Scientist: The target is a bacterial polymerase nucleotidyl transferase domain-containing protein: MNKNEVMQLLNSLSPDYARFGVKSIGLFGSMARDEARIDSDIDILVEFKDTPTFDSYMNLKFYLEDLLGRNVDLVEKETLHPSLCSNVESELIEIAALPTVFRRHIGK

The starting nanobody, numbered sequentially along its chain, is: EVQLVESGGGLVQTGDSLRLSCAASGSSISDSSLAWFRQAPGKQRELVARVLSNGNLFYADFAKVRFTISRDTAKQTVYLQMSSLRPEDTAVYYCAVFRGPDSYWGQGTQVTVSS

Predicted complex (target, then binder):
């Protein structure tokens, strides 16, 4: 699985990220650099709208792992060590901007 | 939706083996991602092992050699075979099913490993 295939799958979940409380999500690490090996973990940076619970964090991690068929190293932006921030941001590939409203109103 | 009941826990000695079972009812788990977690007193729950919905297996580092997760979809049952048990494996073990943003958990089964 290559970077483009991973990004296509992650983008397919755009309607679902609001249900997980996600503000932003993106790919980084060896997969984002096209250096991943066949069995590499997939590194994903997430920012939640609010501090996640154990359950909400694990629900997202497992959802992504099921989609990708691979282990996901899910890193919360708030907890990212400052010494790593510029490296992660320089290679980060965010999915398309998440809409602020995911459901349609029926009528007005 | 899905009800989960763990069984097979108990008091054992260091070096013993145990097989935990998790029976599912309500709806089929054949398409679901399944996991075993454990929680020792005063600690957070931690992943032990998982079956991805595609059938791939994942193990925490402490479990890779000593524990085996499996499932029997015809019986709607998930297993955790534990061998070479150690006192640090003492915990309540939980079975869980994951579907989208939702998770379903059993009540837990106590495993106590004496030295």
């Amino acid at each position: 699985m290559n970077k483009n295939e991973v990004m296509q799958l992650l983008n397919s979940l755009s309607p679902d990220y609001a249900r997980f409380g996600v503000k932003s999500i993106g790919l980084f690490g060896s997969m984002a650099r096209d250096e991943a090996r066949i069995d590499s973990d997939i590194d994903i940076l997430v920012e939640f709208k609010d501090t996640p619970t154990f359950d909400s964090y694990m629900n997202l991690k497992f959802y992504l792992e099921d989609l990708l068929g691979r282990n996901v190293d899910l890193v919360e932006k708030e907890t990212l060590h400052p010494s790593l921030c510029s490296n992660v941001e320089s290679e980060l590939i965010e999915i398309a901007a998440l809409p602020t409203v995911f459901r349609r109103h029926i009528g007005k | 939706e899905v009800q989960l009941v763990e069984s097979g826990g108990g008091l054992v000695q260091t070096g013993d083996s145990l097989r935990l079972s998790c029976a599912a009812s309500g709806s089929s788990i054949s398409d679901s991602s399944l996991a075993w977690f454990r929680q020792a007193p005063g600690k957070q729950r931690e992943l032990v092992a998982r079956v991805l919905s595609n059938g791939n297996l994942f193990y925490a580092d402490f479990a890779k050699v000593r524990f085996t997760i499996s499932r029997d979809t015809a019986k709607q049952t998930v297993y955790l075979q534990m061998s070479s048990l150690r006192p640090e494996d003492t915990a309540v073990y939980y079975c869980a099913v994951f579907r989208g943003p939702d998770s379903y958990w059993g009540q837990g089964t106590q495993v106590t490993v004496s030295s």

Every structure and mutation effect here is computed rather than measured.

True or false: F98R with P101V would outperform the starting design.

Colleague: False, it is predicted to do far worse. In the binder's CDR3, Phe98 lies against target Asn59 and Phe62, while Pro101 meets target Arg19 and Phe20 and hydrogen-bonds to Asn59 through its backbone. The variant has no reliable placement. Losing either the aromatic ring or proline's rigidity could be responsible.

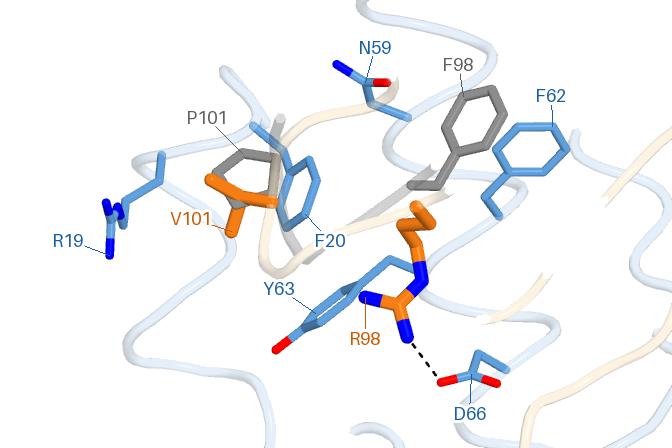
P101V and F98R near target Arg19, Phe20, Asn59 and Phe62, with old side chains gray, new ones orange and target residues blue. Only one of the repeated predictions is pictured each time, with dashes for its possible hydrogen bonds; some don't hold up in repeat predictions, and the text doesn't count them.

Scientist: How does S53Y with N54D fare against the current lead, still the starting design?

Colleague: It is predicted to fare worse. Binder Ser53, in CDR2, hydrogen-bonds to target Asp66 through backbone and side chain, while neighboring Asn54 grazes target Gly69. The new pose is uncertain, but added bulk or negative charge may be unwelcome near Asp66.

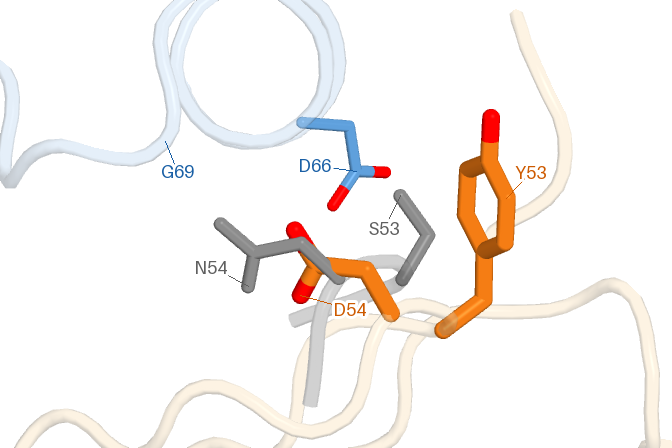
S53Y and N54D near target Asp66 and Gly69.

Scientist: Is S33D with F98P an upgrade?

Colleague: No, a large predicted downgrade, with no dependable pose. Binder Ser33, in CDR1, sits by target Asp66, which might repel an aspartate. Proline removes the aromatic ring facing target Phe62 and constrains the backbone.

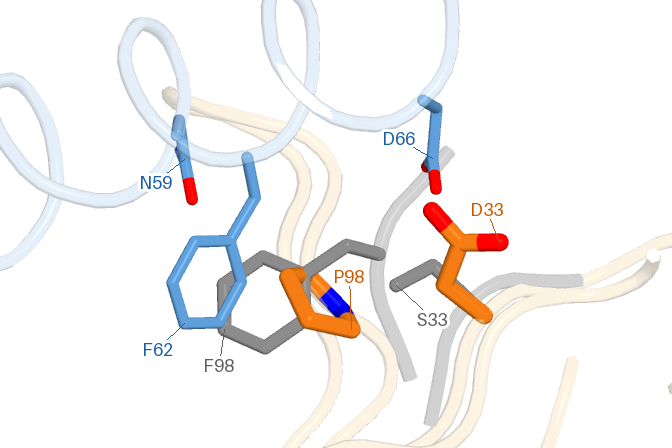
F98P and S33D laid onto the earlier design's pose, near target Asn59, Phe62 and Asp66.

Scientist: True or false: F98I with S103R would beat the current lead.

Colleague: False, it is expected to fall far behind. The binder replaces both Phe98's ring and CDR3's Ser103, which hydrogen-bonds to target Asn59. Without a trustworthy pose, the new contacts are unknown.

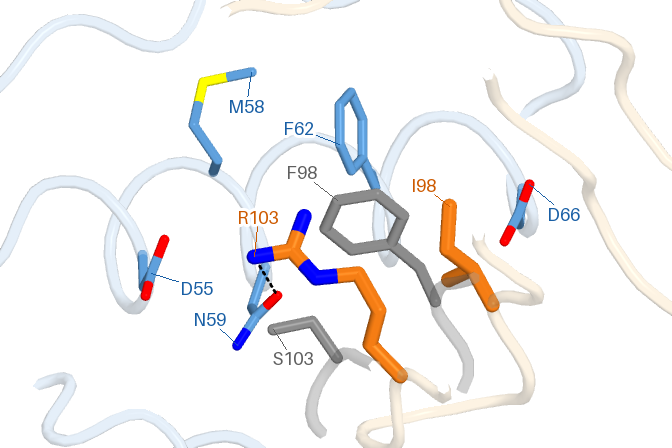
S103R and F98I near target Asp55, Asn59 and Phe62.

Scientist: How does S103T fare?

Colleague: About equally in the prediction, so serine stays. Threonine retains a hydroxyl and the bond to target Asn59. It also touches target Asp55, as binder Trp105 now does with a hydrogen bond, yet these additions bring no clear benefit.

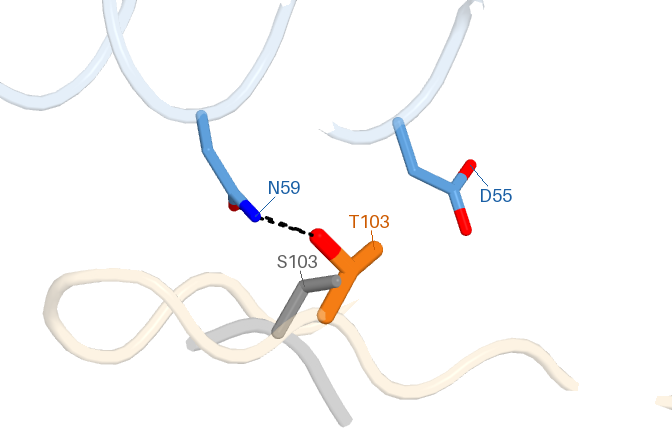
S103T near target Asp55 and Asn59.

Scientist: Is S33K with F98H an upgrade?

Colleague: No, a predicted downgrade. Lysine could in principle pair with target Asp66, but no reliable pose supports that. Histidine offers target Phe62 a smaller, more polar ring than phenylalanine, which may suit it less.

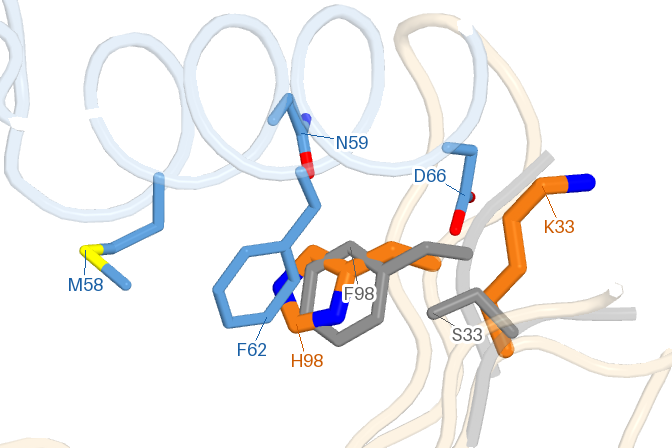
F98H and S33K near target Asn59, Phe62 and Asp66.

Scientist: True or false: F58L with F98Y would outperform the current lead.

Colleague: True, it is predicted to do better and becomes the current lead. Both binder positions keep their partners: Leu58 in CDR2 meets target Asn71, and Tyr98 meets target Asn59 and Phe62. Elsewhere, binder Ser33 gains a hydrogen bond to target Asp66, and binder Asn54 gains one to target Gly69's backbone. Those may help, but neither mutation can be credited alone.

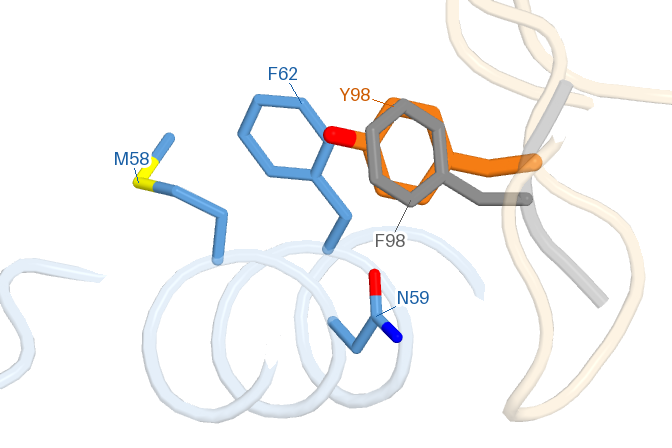
F98Y near target Met58, Asn59 and Phe62.

Scientist: How does S33V fare against that design?

Colleague: It is predicted to fare better, and is kept. Valine trades serine's hydrogen bond to target Asp66 for packing against both Asp66 and Phe62, and binder Ala35 also reaches that ring. Binder Arg50 loses its bonds to target Asp66 and Phe62's backbone but gains one to Asn71. This single mutation suggests that nonpolar cover around Phe62 outweighs the polar contacts surrendered.

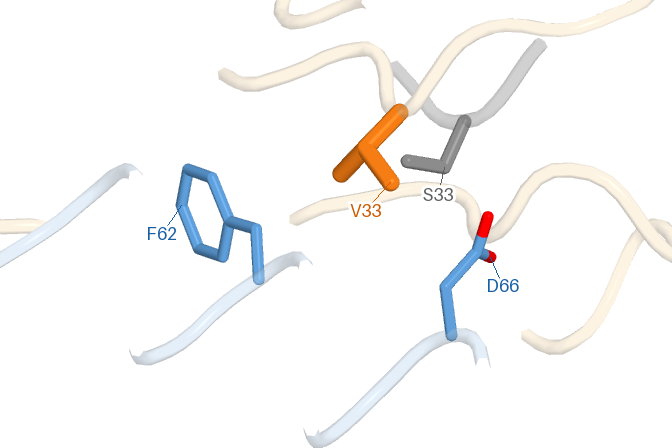
S33V near target Phe62 and Asp66.

Scientist: Is R50M with Y98H an upgrade?

Colleague: No, a large predicted downgrade, with an uncertain pose. Binder Arg50, in CDR2, forms a salt bridge with target Glu65 that neutral methionine cannot replace. Binder Tyr98 by now lies across target Asp55, Met58, Asn59 and Phe62, a patch histidine may cover poorly.

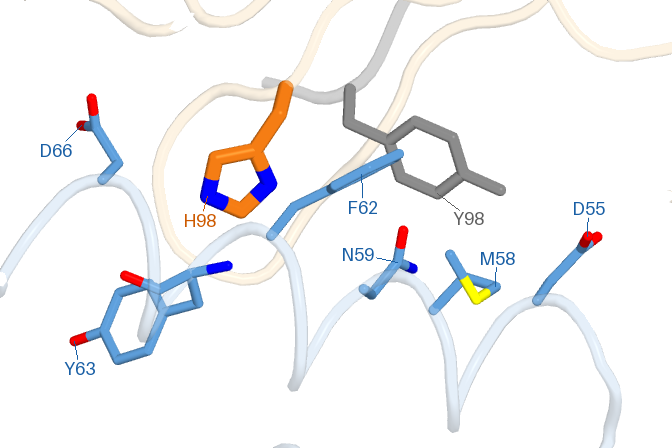
Y98H near target Asp55, Met58, Asn59 and Phe62.

Scientist: True or false: S53Y with Y98F would beat the current lead.

Colleague: False, it is predicted to do far worse. Binder Tyr53 keeps the backbone bond to target Asp66 but loses serine's side-chain bond, and binder Phe98 lacks tyrosine's bond to target Asp55. Binder Val33 also parts from Asp66, and binder Leu52 and Asn56 from target Gly69, suggesting that CDR2 is displaced.

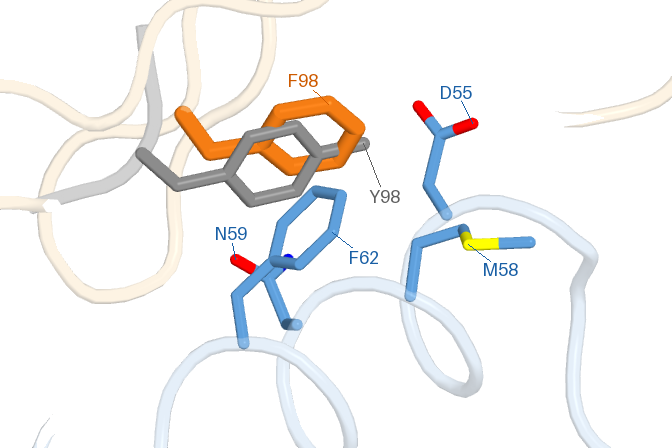
Y98F near target Asp55, Met58, Asn59 and Phe62.

Scientist: How does N56T with Y98F fare?

Colleague: Better in the prediction, and both carry forward. In CDR2, binder Thr56 only brushes target Gly69, giving up asparagine's hydrogen bond. Binder Phe98 loses target Asp55 but still covers Met58, Asn59 and Phe62. Meanwhile binder Pro101 gains packing with target Phe20, and binder Trp105 with Asp55. Neither mutation is isolated, though this points to S53Y as the previous step's likelier problem.

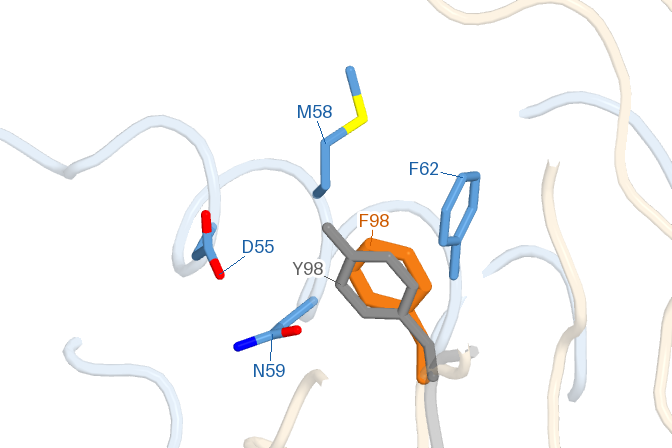
Y98F beside target Asp55, Met58, Asn59 and Phe62.

Scientist: Is L52R with D102Q an upgrade?

Colleague: No, a large predicted downgrade. Binder Arg52 keeps leucine's contacts with target Glu65, Asp66 and Gly69, even adding a bond to Gly69's backbone, while CDR3 position 102 still just skims target Asn59. However, binder Val33 loses Asp66 and binder Ala35 loses target Phe62, so the longer arginine may disturb nearby packing.

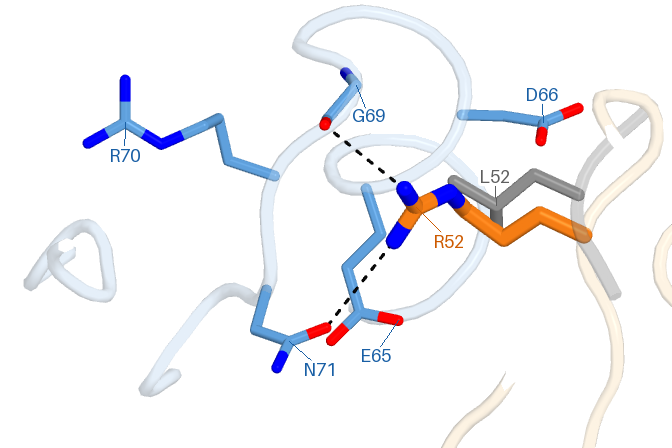
L52R near target Glu65, Asp66 and Gly69.

Scientist: True or false: D102E would outperform the current lead.

Colleague: False, they are predicted to tie, so aspartate stays. Either acid hardly reaches target Asn59, and extra length with the same charge probably matters little at the interface's edge.

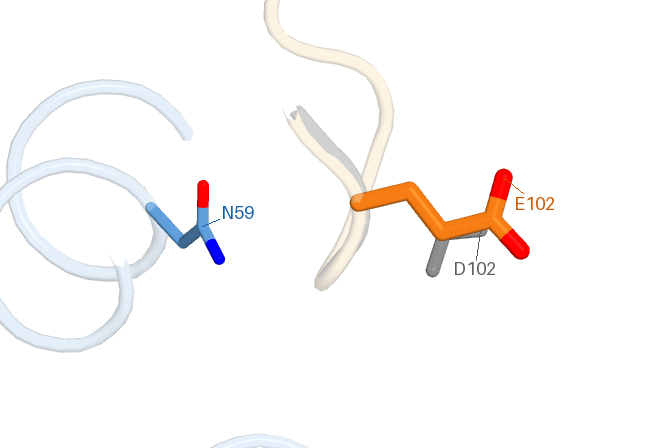
D102E near target Asn59.

Scientist: How does V33S with N54K fare?

Colleague: Far worse, by prediction. Serine gives up valine's packing against target Phe62 and Asp66, and binder Lys54 finds no stable partner. Binder Arg50 regains its salt bridge to Asp66 but loses target Asn71. This fits valine's earlier benefit, although lysine may share the blame.

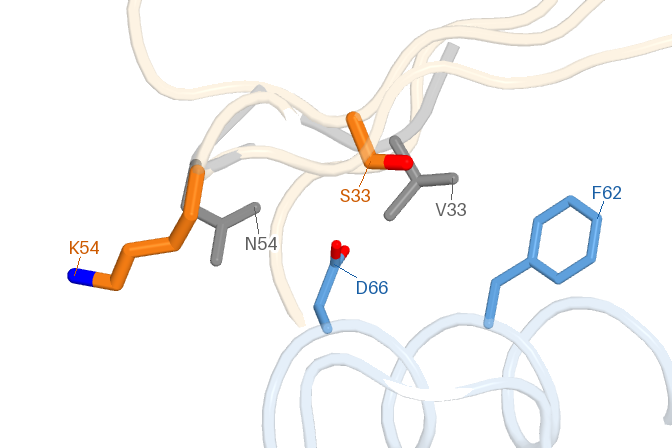
V33S and N54K near target Phe62 and Asp66.

Scientist: Is L52M with S53F an upgrade?

Colleague: No, it is modelled as a large downgrade. Methionine keeps leucine's partners, but phenylalanine cannot make serine's side-chain bond to target Asp66. Binder Val33 loses Asp66 too, and binder Leu58 loses target Arg70. A bulky ring at binder position 53 again seems a poor fit.

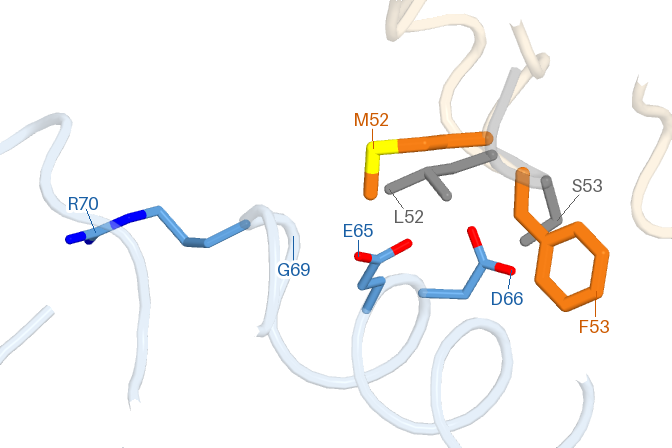
L52M and S53F near target Glu65, Asp66, Gly69 and Arg70.

Scientist: True or false: V33I with L52K would beat the current lead.

Colleague: False, it is expected to do far worse. Isoleucine retains valine's contacts, but lysine only grazes target Glu65, Asp66 and Gly69, where leucine sits closely. Binder Ala35 also loses target Phe62. Opposite charge apparently does not guarantee a fit beside those acids.

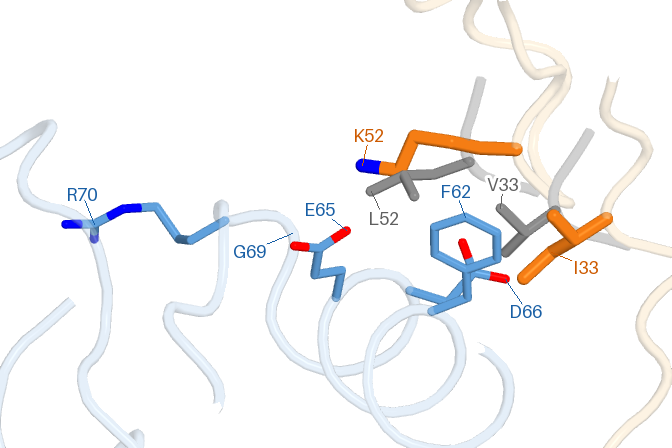
L52K and V33I near target Phe62, Glu65, Asp66 and Gly69.

Scientist: How does S53Y with S103L fare?

Colleague: Far worse in the prediction, with no reliable placement. In the current lead these binder serines hydrogen-bond to target Asp66 and Asp55, respectively. Larger side chains plausibly disrupt both attachments.

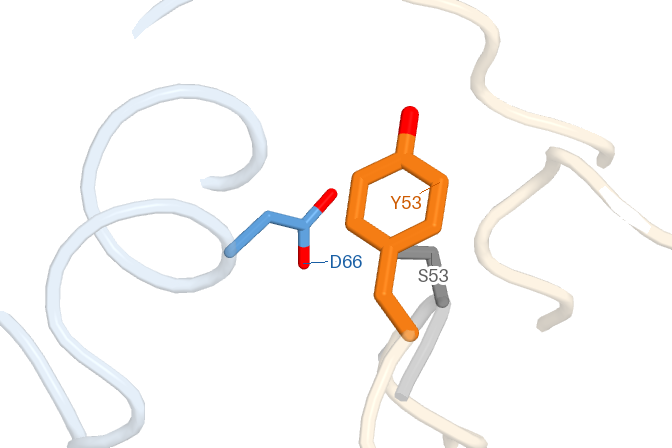
S53Y near target Asp66.

Scientist: Is V33I with F98R an upgrade?

Colleague: No, a large predicted downgrade. Isoleucine again keeps valine's partners. Binder Arg98 meets target Asn59 and Phe62 but misses Met58, and binder Trp105 loses its packing against target Asp55. Charge may suit this largely nonpolar patch poorly, though isoleucine's extra bulk could contribute.

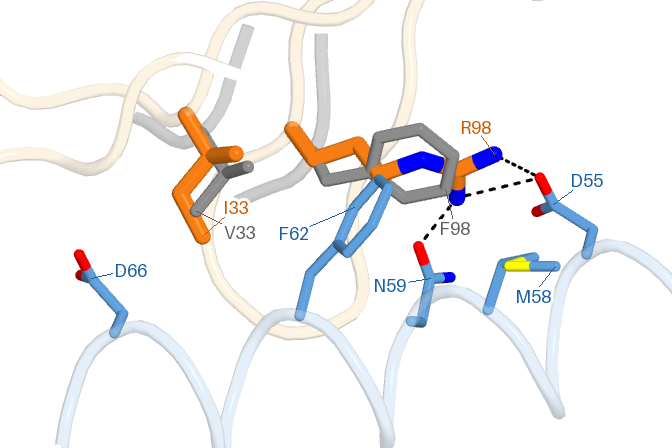
F98R and V33I near target Met58, Asn59, Phe62 and Asp66.

Scientist: Which design is best overall?

Colleague: The one carrying S33V, N56T and F58L, with position 98 back to phenylalanine. It is predicted to be far better than the start, with a confidently modelled interface: EVQLVESGGGLVQTGDSLRLSCAASGSSISDSVLAWFRQAPGKQRELVARVLSNGTLLYADFAKVRFTISRDTAKQTVYLQMSSLRPEDTAVYYCAVFRGPDSYWGQGTQVTVSS

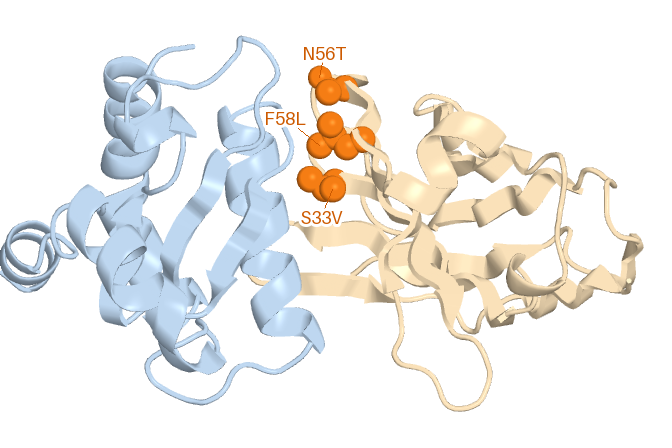
The final complex, with the target pale blue, the binder pale orange and side chains that differ from the start as orange spheres.

Scientist: What does this target want from a binder?

Colleague: The predictions favor nonpolar cover over target Phe54, Met58 and Phe62. The binder supplies it through phenylalanine or tyrosine at 98, compact Val33 and Ala35, and framework Phe37, Leu47 and Trp105, while its Pro101 meets target Phe20. Around target Glu65 and Asp66, they favor binder Arg50 for a salt bridge, Leu52 for packing and small Ser53 for hydrogen bonds. A small hydroxyl side chain suits binder position 103.

They disfavor variants with rings at binder position 53, long positive side chains at 52, polar or charged residues at 33, or arginine, histidine, isoleucine or proline at 98. Most of those warnings come from paired mutations, so individual blame remains an inference.